Mutating a nanobody against a Methanothrix ThiamineS protein

The binder, a 126-residue nanobody, covered a surface of the Methanothrix ThiamineS protein where an exposed strand ran through a short loop into a helix. Every structure and binding outcome described here was computed rather than measured.

Target sequence (possibly one domain of the protein): MISVSVRIFAGVESERQLVLPEGTSYYEILDLLGINPETVAITRDGVPVPFNDLVLPGEIEIIRVVSAG

Starting nanobody: QVQLVESGGGLVQAGGSLRLSCAASGNIPIGYIMGWYRQTPGSQRELVATILRSKRNPAGNTNYVDSVKGRFTISGDNAKNTVYLQMSSLKPEDTAVYYCNLLQIPPSSPFQQEYWGQGTQVTVSS

Predicted structure:
Amino acid sequence: MISVSVRIFAGVESERQLVLPEGTSYYEILDLLGINPETVAITRDGVPVPFNDLVLPGEIEIIRVVSAG
Amino acid sequence: QVQLVESGGGLVQAGGSLRLSCAASGNIPIGYIMGWYRQTPGSQRELVATILRSKRNPAGNTNYVDSVKGRFTISGDNAKNTVYLQMSSLKPEDTAVYYCNLLQIPPSSPFQQEYWGQGTQVTVSS
Repeated sequence: MISVSVRIFAGVESERQLVLPEGTSYYEILDLLGINPETVAITRDGVPVPFNDLVLPGEIEIIRVVSAG
Repeated sequence: QVQLVESGGGLVQAGGSLRLSCAASGNIPIGYIMGWYRQTPGSQRELVATILRSKRNPAGNTNYVDSVKGRFTISGDNAKNTVYLQMSSLKPEDTAVYYCNLLQIPPSSPFQQEYWGQGTQVTVSS
């Protein structure tokens, strides 16, 4: 199991603490949180991460993105 | 409130097989991690296997500790709110109390909720 702190920036900042199995992807974090992956980006240490990447222990940010249409 | 009930433990000869079940008796929306841990007296509980189930992956993403890879299989049945641990090629060092665990994230809380079963004894004789 790995520990991940998740900060969510959707106008109001919120924070979640997750304990996840090794081999969890960022897609699965979004599913566990009920977040539509088309509406957000995820960063780790300020660097965007692909949702298919395996999650590493530590802190991530989930940031709402607005599509220019 | 969720309650977890393990079953299927017992005494088995080395090389044998057992199937553990963990039935959940509460409302468990999809979006959770269920797992099996085991503990011997005087030690901390150690992770054995997990299954992460979600809307986008209802079959689940499984993970195993190295010492059980190839021998144990975790699976789930969403219709029954039940998770199974199929154990084969059992060794005496697999002897332990096996506990079912559920982690879920309620939408209104910053923290995962954690639930444990009562445990089921598995004893593997040489």

Residues are numbered sequentially along each chain, not by an antibody scheme, and mutations are always in the binder. At the start, CDR3 lay along the target's strand from Arg16 to Val19. The binder's Ile33 and Thr50 rested on Pro21 in the target's loop, while framework residues Asn61 and Asn63 hydrogen-bonded to that loop's backbone. CDR2 met the target's helix at Glu28, Asp31 and Leu32. Each trial was built on the running best and compared with it.

Trial 1. With R56Y and P110I, predicted affinity was compromised. The binder's Arg56 in CDR2 had formed a salt bridge with target Asp31, and Pro110 in CDR3 had shared a backbone hydrogen bond with target Gln17. Tyrosine could not supply that charge pairing, but the variant had no reliable pose in which to trace the cause. The starting design remained the running best.

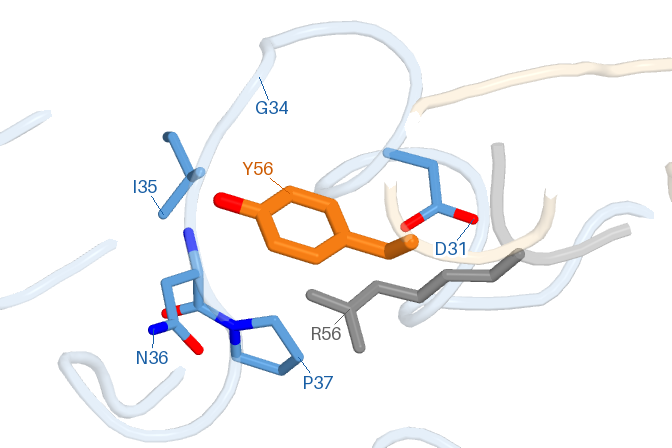
R56Y near target Asp31 and Pro37, with the old side chain gray, the new one orange and target residues blue. Throughout, dashed lines are the polar contacts of just the one model drawn; the text follows the consensus of the predictions, so the two can differ.

Trial 2. With Y32W, I33L and Q112N, the modelled affinity fell. In CDR1, Tyr32 had only grazed target Leu32, whereas Ile33 had rested on target Leu20 and Pro21. Gln112 in CDR3 had hydrogen-bonded to the backbone of target Val19, which a shorter asparagine might not reach. No convincing complex emerged, and none of the mutations was kept.

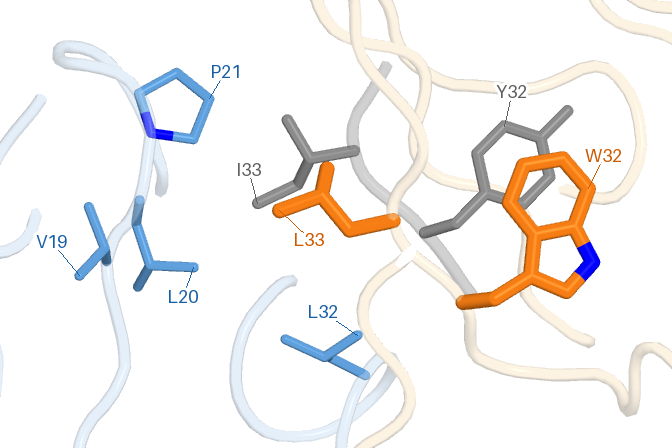
I33L and Y32W beside target Leu20, Pro21 and Leu32.

Trial 3. G31A and S109Q made predicted binding stronger. Gly31 in CDR1 had scarcely reached target Leu32, but alanine's methyl group packed against both Asp31 and Leu32 on the helix. Gln109 in CDR3 kept serine's backbone hydrogen bond to target Arg16. The binder's Leu52 also gained target Thr24, while Arg56 lost its packing on Asp31. Filling a small gap with alanine seemed the likelier explanation, though it was not tested alone. This became the running best.

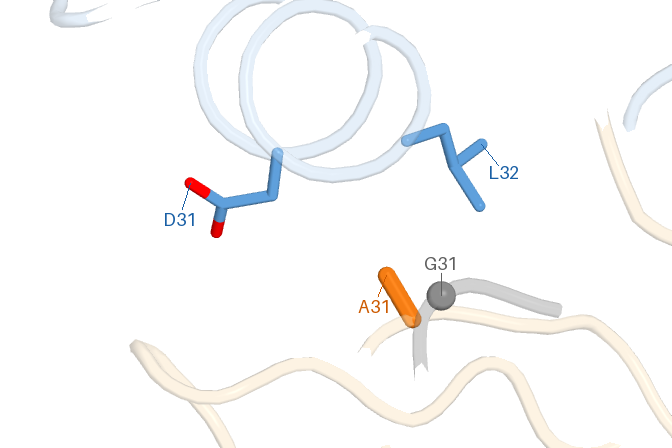
G31A beside target Asp31 and Leu32.

Trial 4. For R56Y, P110I and F111Y, the predicted outlook was roughly neutral. Tyr56 gave up the salt bridge but packed on target Tyr27 and Asp31, and the binder's Lys55 picked up packing and a backbone hydrogen bond with Asp31. Ile110 kept its backbone bond to target Gln17 and added packing there, while Tyr111 lay on Gln17 as phenylalanine had. Gains and losses may have cancelled, and the running best was unchanged.

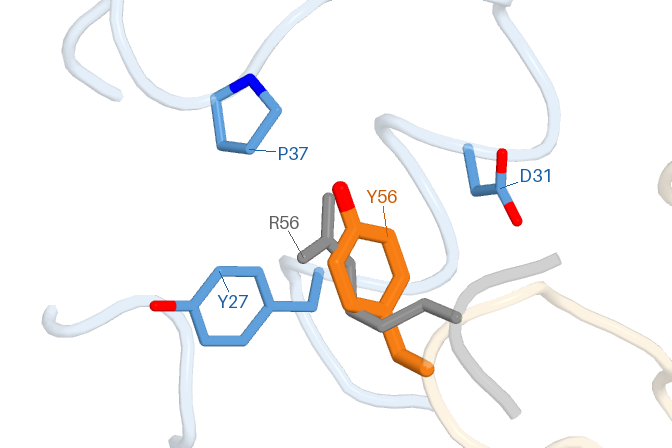
R56Y with target Tyr27, Asp31 and Pro37.

Trial 5. Y32F, R56D and Q112V brought a large decline in predicted binding, and the set was dropped. No dependable pose was found. Aspartate at binder position 56 would have replaced attraction to target Asp31 with repulsion, and Val112 had no side-chain amide to bond to the backbone of target Val19. Either seemed more consequential than removing the hydroxyl from the binder's peripheral Tyr32.

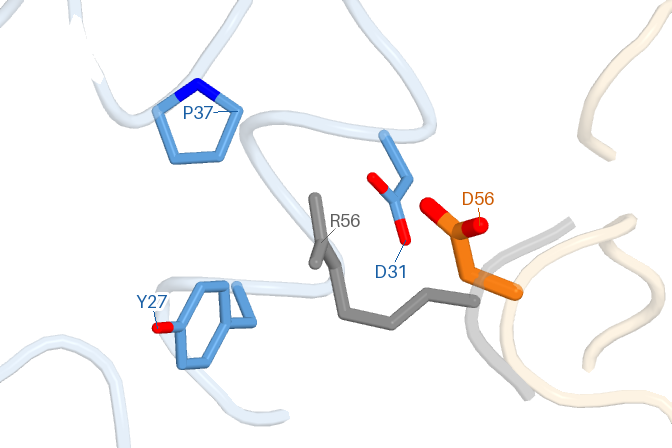
R56D laid onto the earlier design's pose, near target Tyr27, Asp31 and Pro37.

Trial 6. Introducing Y32K, P106T and P107L lowered the computed affinity. Lys32 stayed as marginal as the tyrosine. In CDR3, Thr106 gained a backbone hydrogen bond to target Arg16, and Leu107 kept its own while reaching target Leu33 and Ile35. The binder's Thr50, however, lost target Pro21. These contacts did not readily explain the decline; removing adjacent prolines may have loosened the loop. Nothing was carried forward.

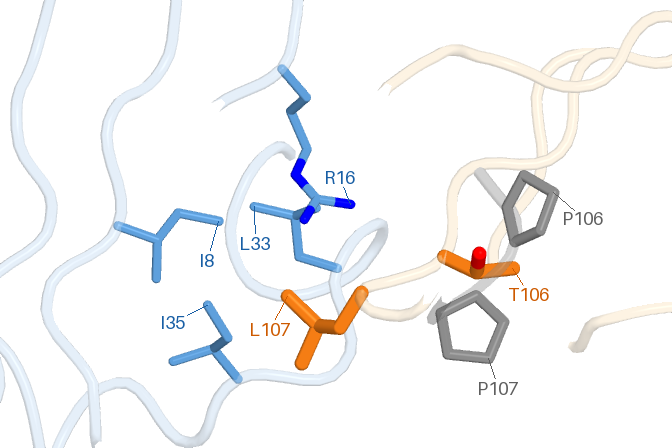
P107L and P106T near target Arg16, Leu33 and Ile35.

Trial 7. After I33L and F111V, predicted affinity was severely compromised, and both were discarded. The binder's Ile33 had fitted against target Pro21 and Leu32, and Phe111 had covered target Gln17. The variant could not be placed with confidence, as in trial 2, which shared I33L. That suggested isoleucine's branching mattered beyond its hydrophobicity, although losing the aromatic ring could also have contributed.

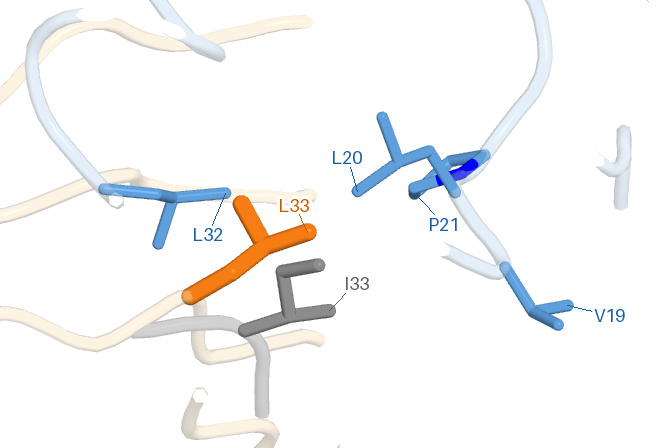
I33L with target Val19, Leu20, Pro21 and Leu32.

Trial 8. With Y32W, I33L and I105S, the modelled affinity fell steeply, and the running best stood. Ile105 in CDR3 had sat on a hydrophobic patch made by target Leu18, Leu32 and Leu33, which a small polar serine would cover poorly. The pose was again unreliable, and with I33L also present, serine's share of the damage could not be separated.

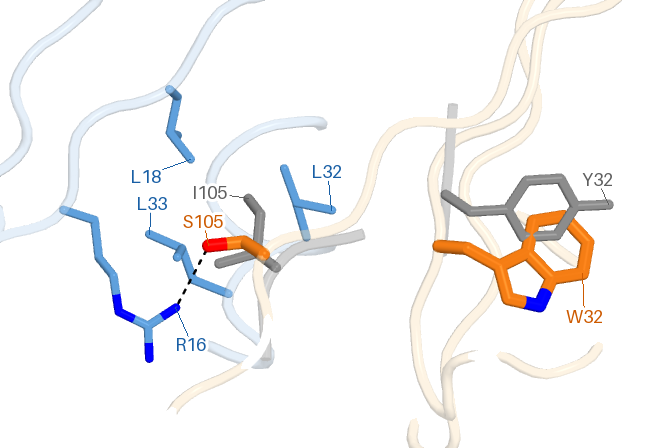
I105S and Y32W near target Leu18, Leu32 and Leu33.

Trial 9. R56L and P106L made predicted binding weaker. Leu56 still packed on target Tyr27, and both it and Lys55 bonded to target Asp31 through their backbones. The salt bridge was gone, however, as was the hydrogen bond from the binder's Asn61 to target Glu28. Leu106, like proline, only brushed target Arg16, so it apparently offered little compensation. Neither mutation was kept.

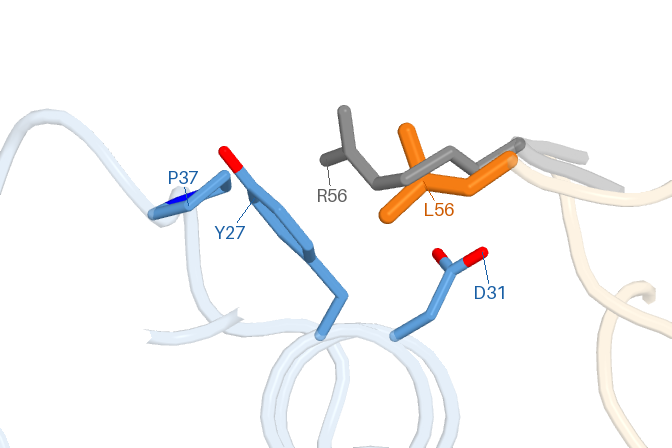
R56L with target Tyr27, Asp31 and Pro37.

Trial 10. For I33R, P106V and P107I, the predicted outlook was strongly negative, and the set was dropped. Arginine put a long, charged side chain where the binder's Ile33 had met nonpolar target Pro21 and Leu32. CDR3 also lost its prolines beside target Arg16, where Pro107 had made a backbone hydrogen bond. Both changes were plausible liabilities, but there was no trustworthy pose to distinguish them.

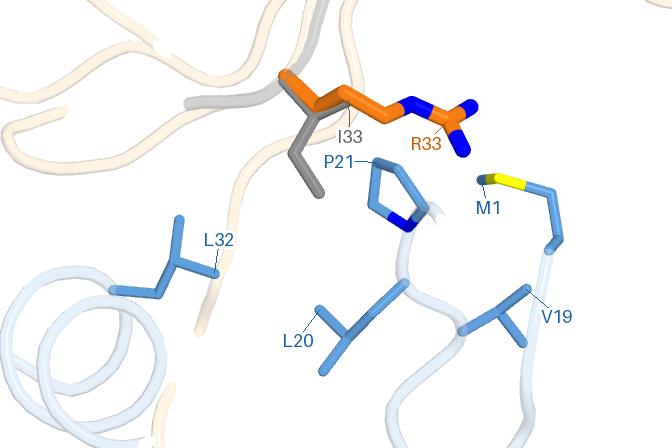
I33R laid onto the earlier design's pose, near target Leu20, Pro21 and Leu32.

Trial 11. K55P, R56Y and I105F brought a large improvement in predicted binding and gave a new running best. Lys55 had made no steady contact, whereas proline packed on target Asp31. Tyr56 traded the salt bridge for packing on target Tyr27 and Glu28 and a backbone hydrogen bond to Asp31. Phe105 covered target Leu18 and Leu32, leaving Leu33, and its backbone bonded to target Arg16 as Pro107's bond lapsed. The binder's Leu52 gained Leu32, while Gln112 left Leu18. Since R56Y had brought no gain in earlier combinations, a stiffer CDR2, the ring at 105, or both probably mattered.

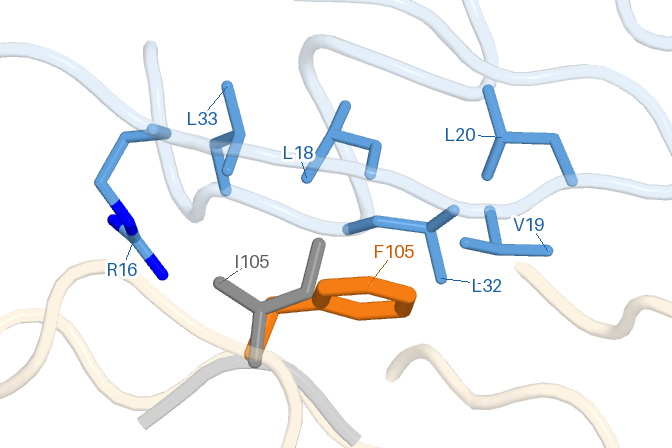
I105F among target Arg16, Leu18, Leu20 and Leu32.

Trial 12. Introducing Y56R and F111Y lowered the computed affinity. Arg56 restored the salt bridge to target Asp31 but lost tyrosine's packing on target Glu28 and its backbone bond. The binder's Pro55 and Leu52 came away from target Asp31 and Thr24, respectively, and Tyr111 only skimmed target Gln17. In this background, charge pairing apparently did not make up for the lost packing. The running best was retained.

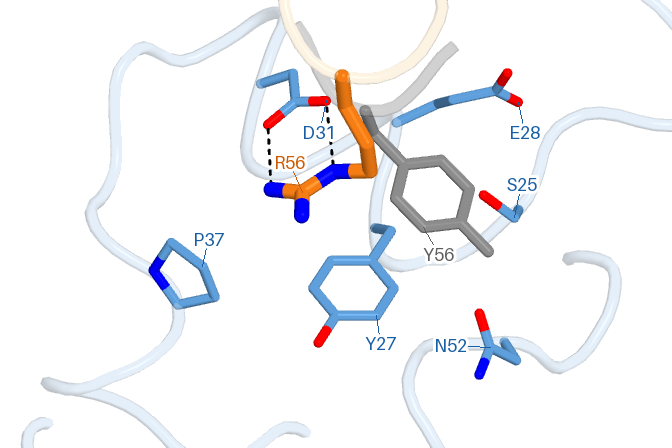
Y56R near target Tyr27, Glu28 and Asp31.

Trial 13. With P107E, Q109Y and P110D, predicted affinity was badly compromised, and none was kept. Glu107 shifted from faint contact with target Arg16 to faint contact with target Leu33 and Gly34. Tyr109 packed on target Ser14 but lost its backbone bond to Arg16, and Asp110 lost the pairing with target Gln17. Neither acid formed a salt bridge with Arg16. CDR3 seemed to have slipped along the strand, and the binder's Leu52 also lost target Leu32.

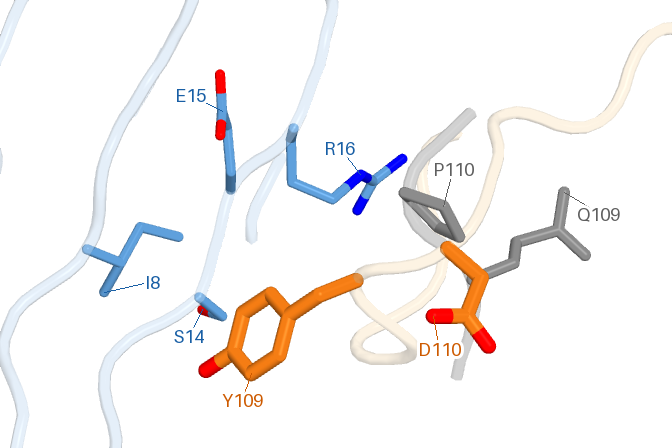
Q109Y and P110D near target Ser14, Glu15 and Arg16.

Trial 14. With Y56I, P106I and Q112E, the modelled affinity fell sharply. Ile56 preserved tyrosine's helix contacts, and Ile106 kept proline's backbone bond to target Arg16. Glu112, unable to donate a side-chain hydrogen bond as glutamine could, lost the backbone of target Val19. The bonds from the binder's Phe105 to Arg16 and Pro110 to target Gln17 went too. A loosened CDR3 probably outweighed new contacts elsewhere, including Asn57's bond to target Glu28. The set was discarded.

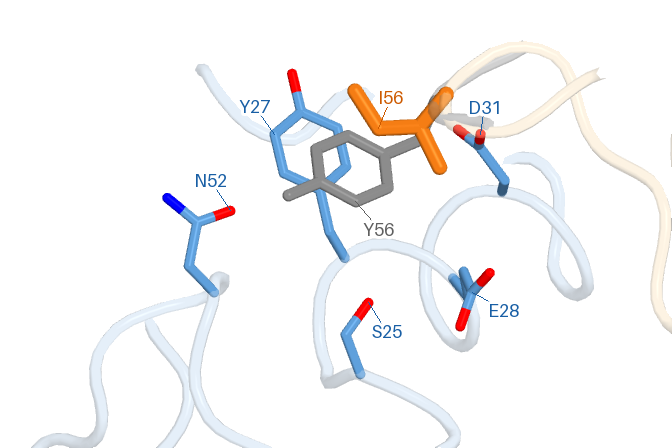
Y56I with target Tyr27, Glu28 and Asp31.

Trial 15. L52V and N57Q made predicted binding much weaker, leaving the running best in place. Leu52 in CDR2 had spanned target Thr24, Glu28 and Leu32, whereas Asn57 had hardly met Glu28. Valine was probably too short to fill that junction of loop and helix, although the uncertain pose and the accompanying mutation left this an inference.

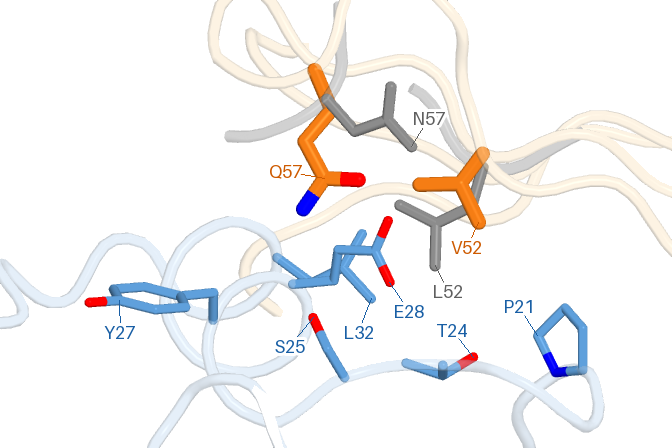
L52V and N57Q laid onto the earlier design's pose, near target Thr24, Glu28 and Leu32.

Trial 16. For Y32H and P110I, the predicted outlook was positive, and the variant became the running best. The binder's His32 remained peripheral. Ile110 preserved the backbone pairing with target Gln17 and added packing on Arg16 and Gln17, whose aliphatic stretches suit a nonpolar neighbour. Phe105 also reached target Leu20. The contacts pointed towards P110I, but trials 1 and 4 suggested that any benefit depended on the surrounding sequence.

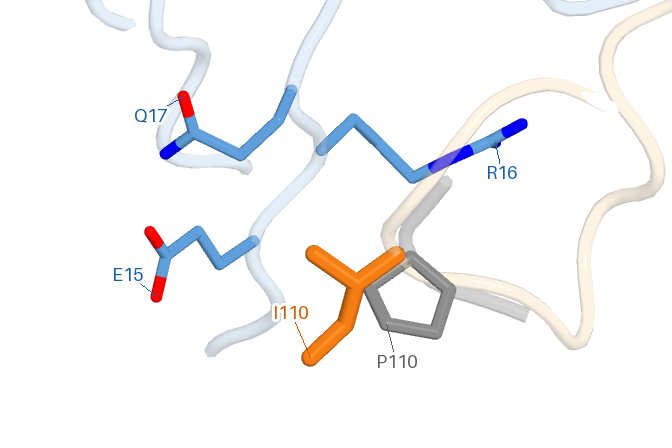
P110I beside target Glu15, Arg16 and Gln17.

Trial 17. T50I, L52F and F105V brought a large decline in predicted binding and were dropped. Ile50 still rested on target Pro21, while Phe52 exchanged target Thr24 for Asp31. Val105 touched target Leu32 and Leu33 but lost Leu18, Leu20 and the backbone bond to Arg16. The binder's Ile33, Asn61 and Pro106 also lost contacts with target Pro21, Gly23 and Arg16, respectively. Extra bulk at 52 and too little at 105 may have unseated the interface.

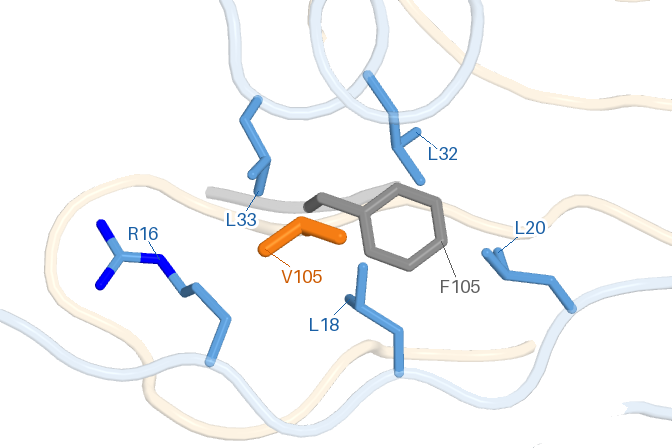
F105V among target Leu18, Leu20, Leu32 and Leu33.

Trial 18. Introducing Y56R, I110L and F111V lowered the computed affinity. Arg56 again regained the salt bridge at the cost of packing on target Glu28 and the backbone bond to target Asp31. Leu110 retained isoleucine's contacts and added target Glu15, but Val111 hardly reached target Gln17. As in trial 12, both aromatic positions had changed, so their effects could not be separated. The running best stood.

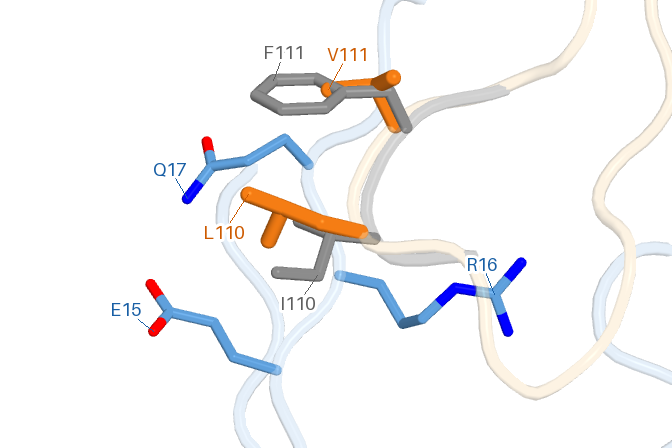
I110L and F111V along target Glu15, Arg16 and Gln17.

Trial 19. With L103F and F105G, predicted affinity was heavily compromised, and neither was kept. Leu103 in CDR3 had only brushed target Met1 and Val19, and phenylalanine found no steady partner. Gly105 lost the packing on the target's leucines and the backbone bond to target Arg16. The binder's Ile110 and Asn61 also lost packing on target Arg16 and Glu28, respectively. Gln112 moved onto target Leu18, but the emptied hydrophobic patch remained the likeliest cause.

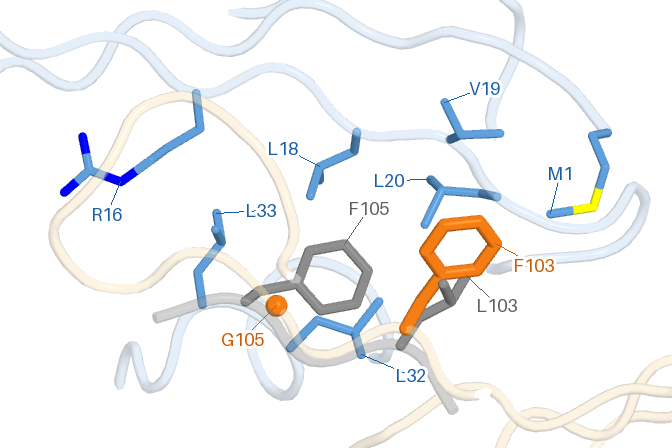
F105G and L103F near target Met1, Leu18, Val19, Leu20 and Leu32.

The best design overall came from trial 16 and carried G31A, Y32H, K55P, R56Y, I105F, S109Q and P110I. Its interface was confidently modelled, and it was predicted to bind far better than the starting nanobody.

Final sequence: QVQLVESGGGLVQAGGSLRLSCAASGNIPIAHIMGWYRQTPGSQRELVATILRSPYNPAGNTNYVDSVKGRFTISGDNAKNTVYLQMSSLKPEDTAVYYCNLLQFPPSQIFQQEYWGQGTQVTVSS

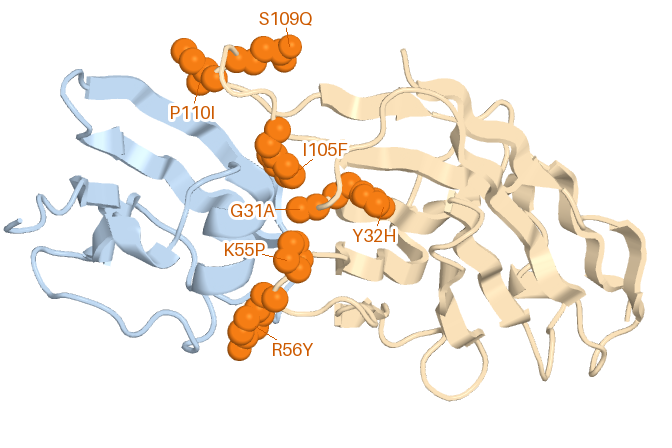
The whole final complex, with the target pale blue, the binder pale orange and side chains that differ from the start as orange spheres.

Because mutations always came in groups, the preferences at individual positions remained inferences. The predictions favored a well-filled hydrophobic centre: binder Phe105 over target Leu18, Leu20 and Leu32, Ile33 against target Pro21 and Leu32, and Leu52 between the target's loop and helix. Along the helix they favored a small alanine at binder position 31, and proline followed by tyrosine at 55 and 56, with Asn61 and Ser54 hydrogen-bonding to target Glu28 and Asp31. Along the strand they favored CDR3 backbone bonds to target Arg16 and Gln17, nonpolar cover from Ile110 and Phe111, and Gln112's amide on the backbone of target Val19.

The predictions disfavored every variant that replaced the binder's Ile33, Leu52 or Gln112, put a small residue at 105, or removed the proline at 106 or 107. Variants adding acids near target Asp31 or within CDR3 also fared poorly. Above all, the models favored close packing and intact backbone hydrogen bonds over added charge.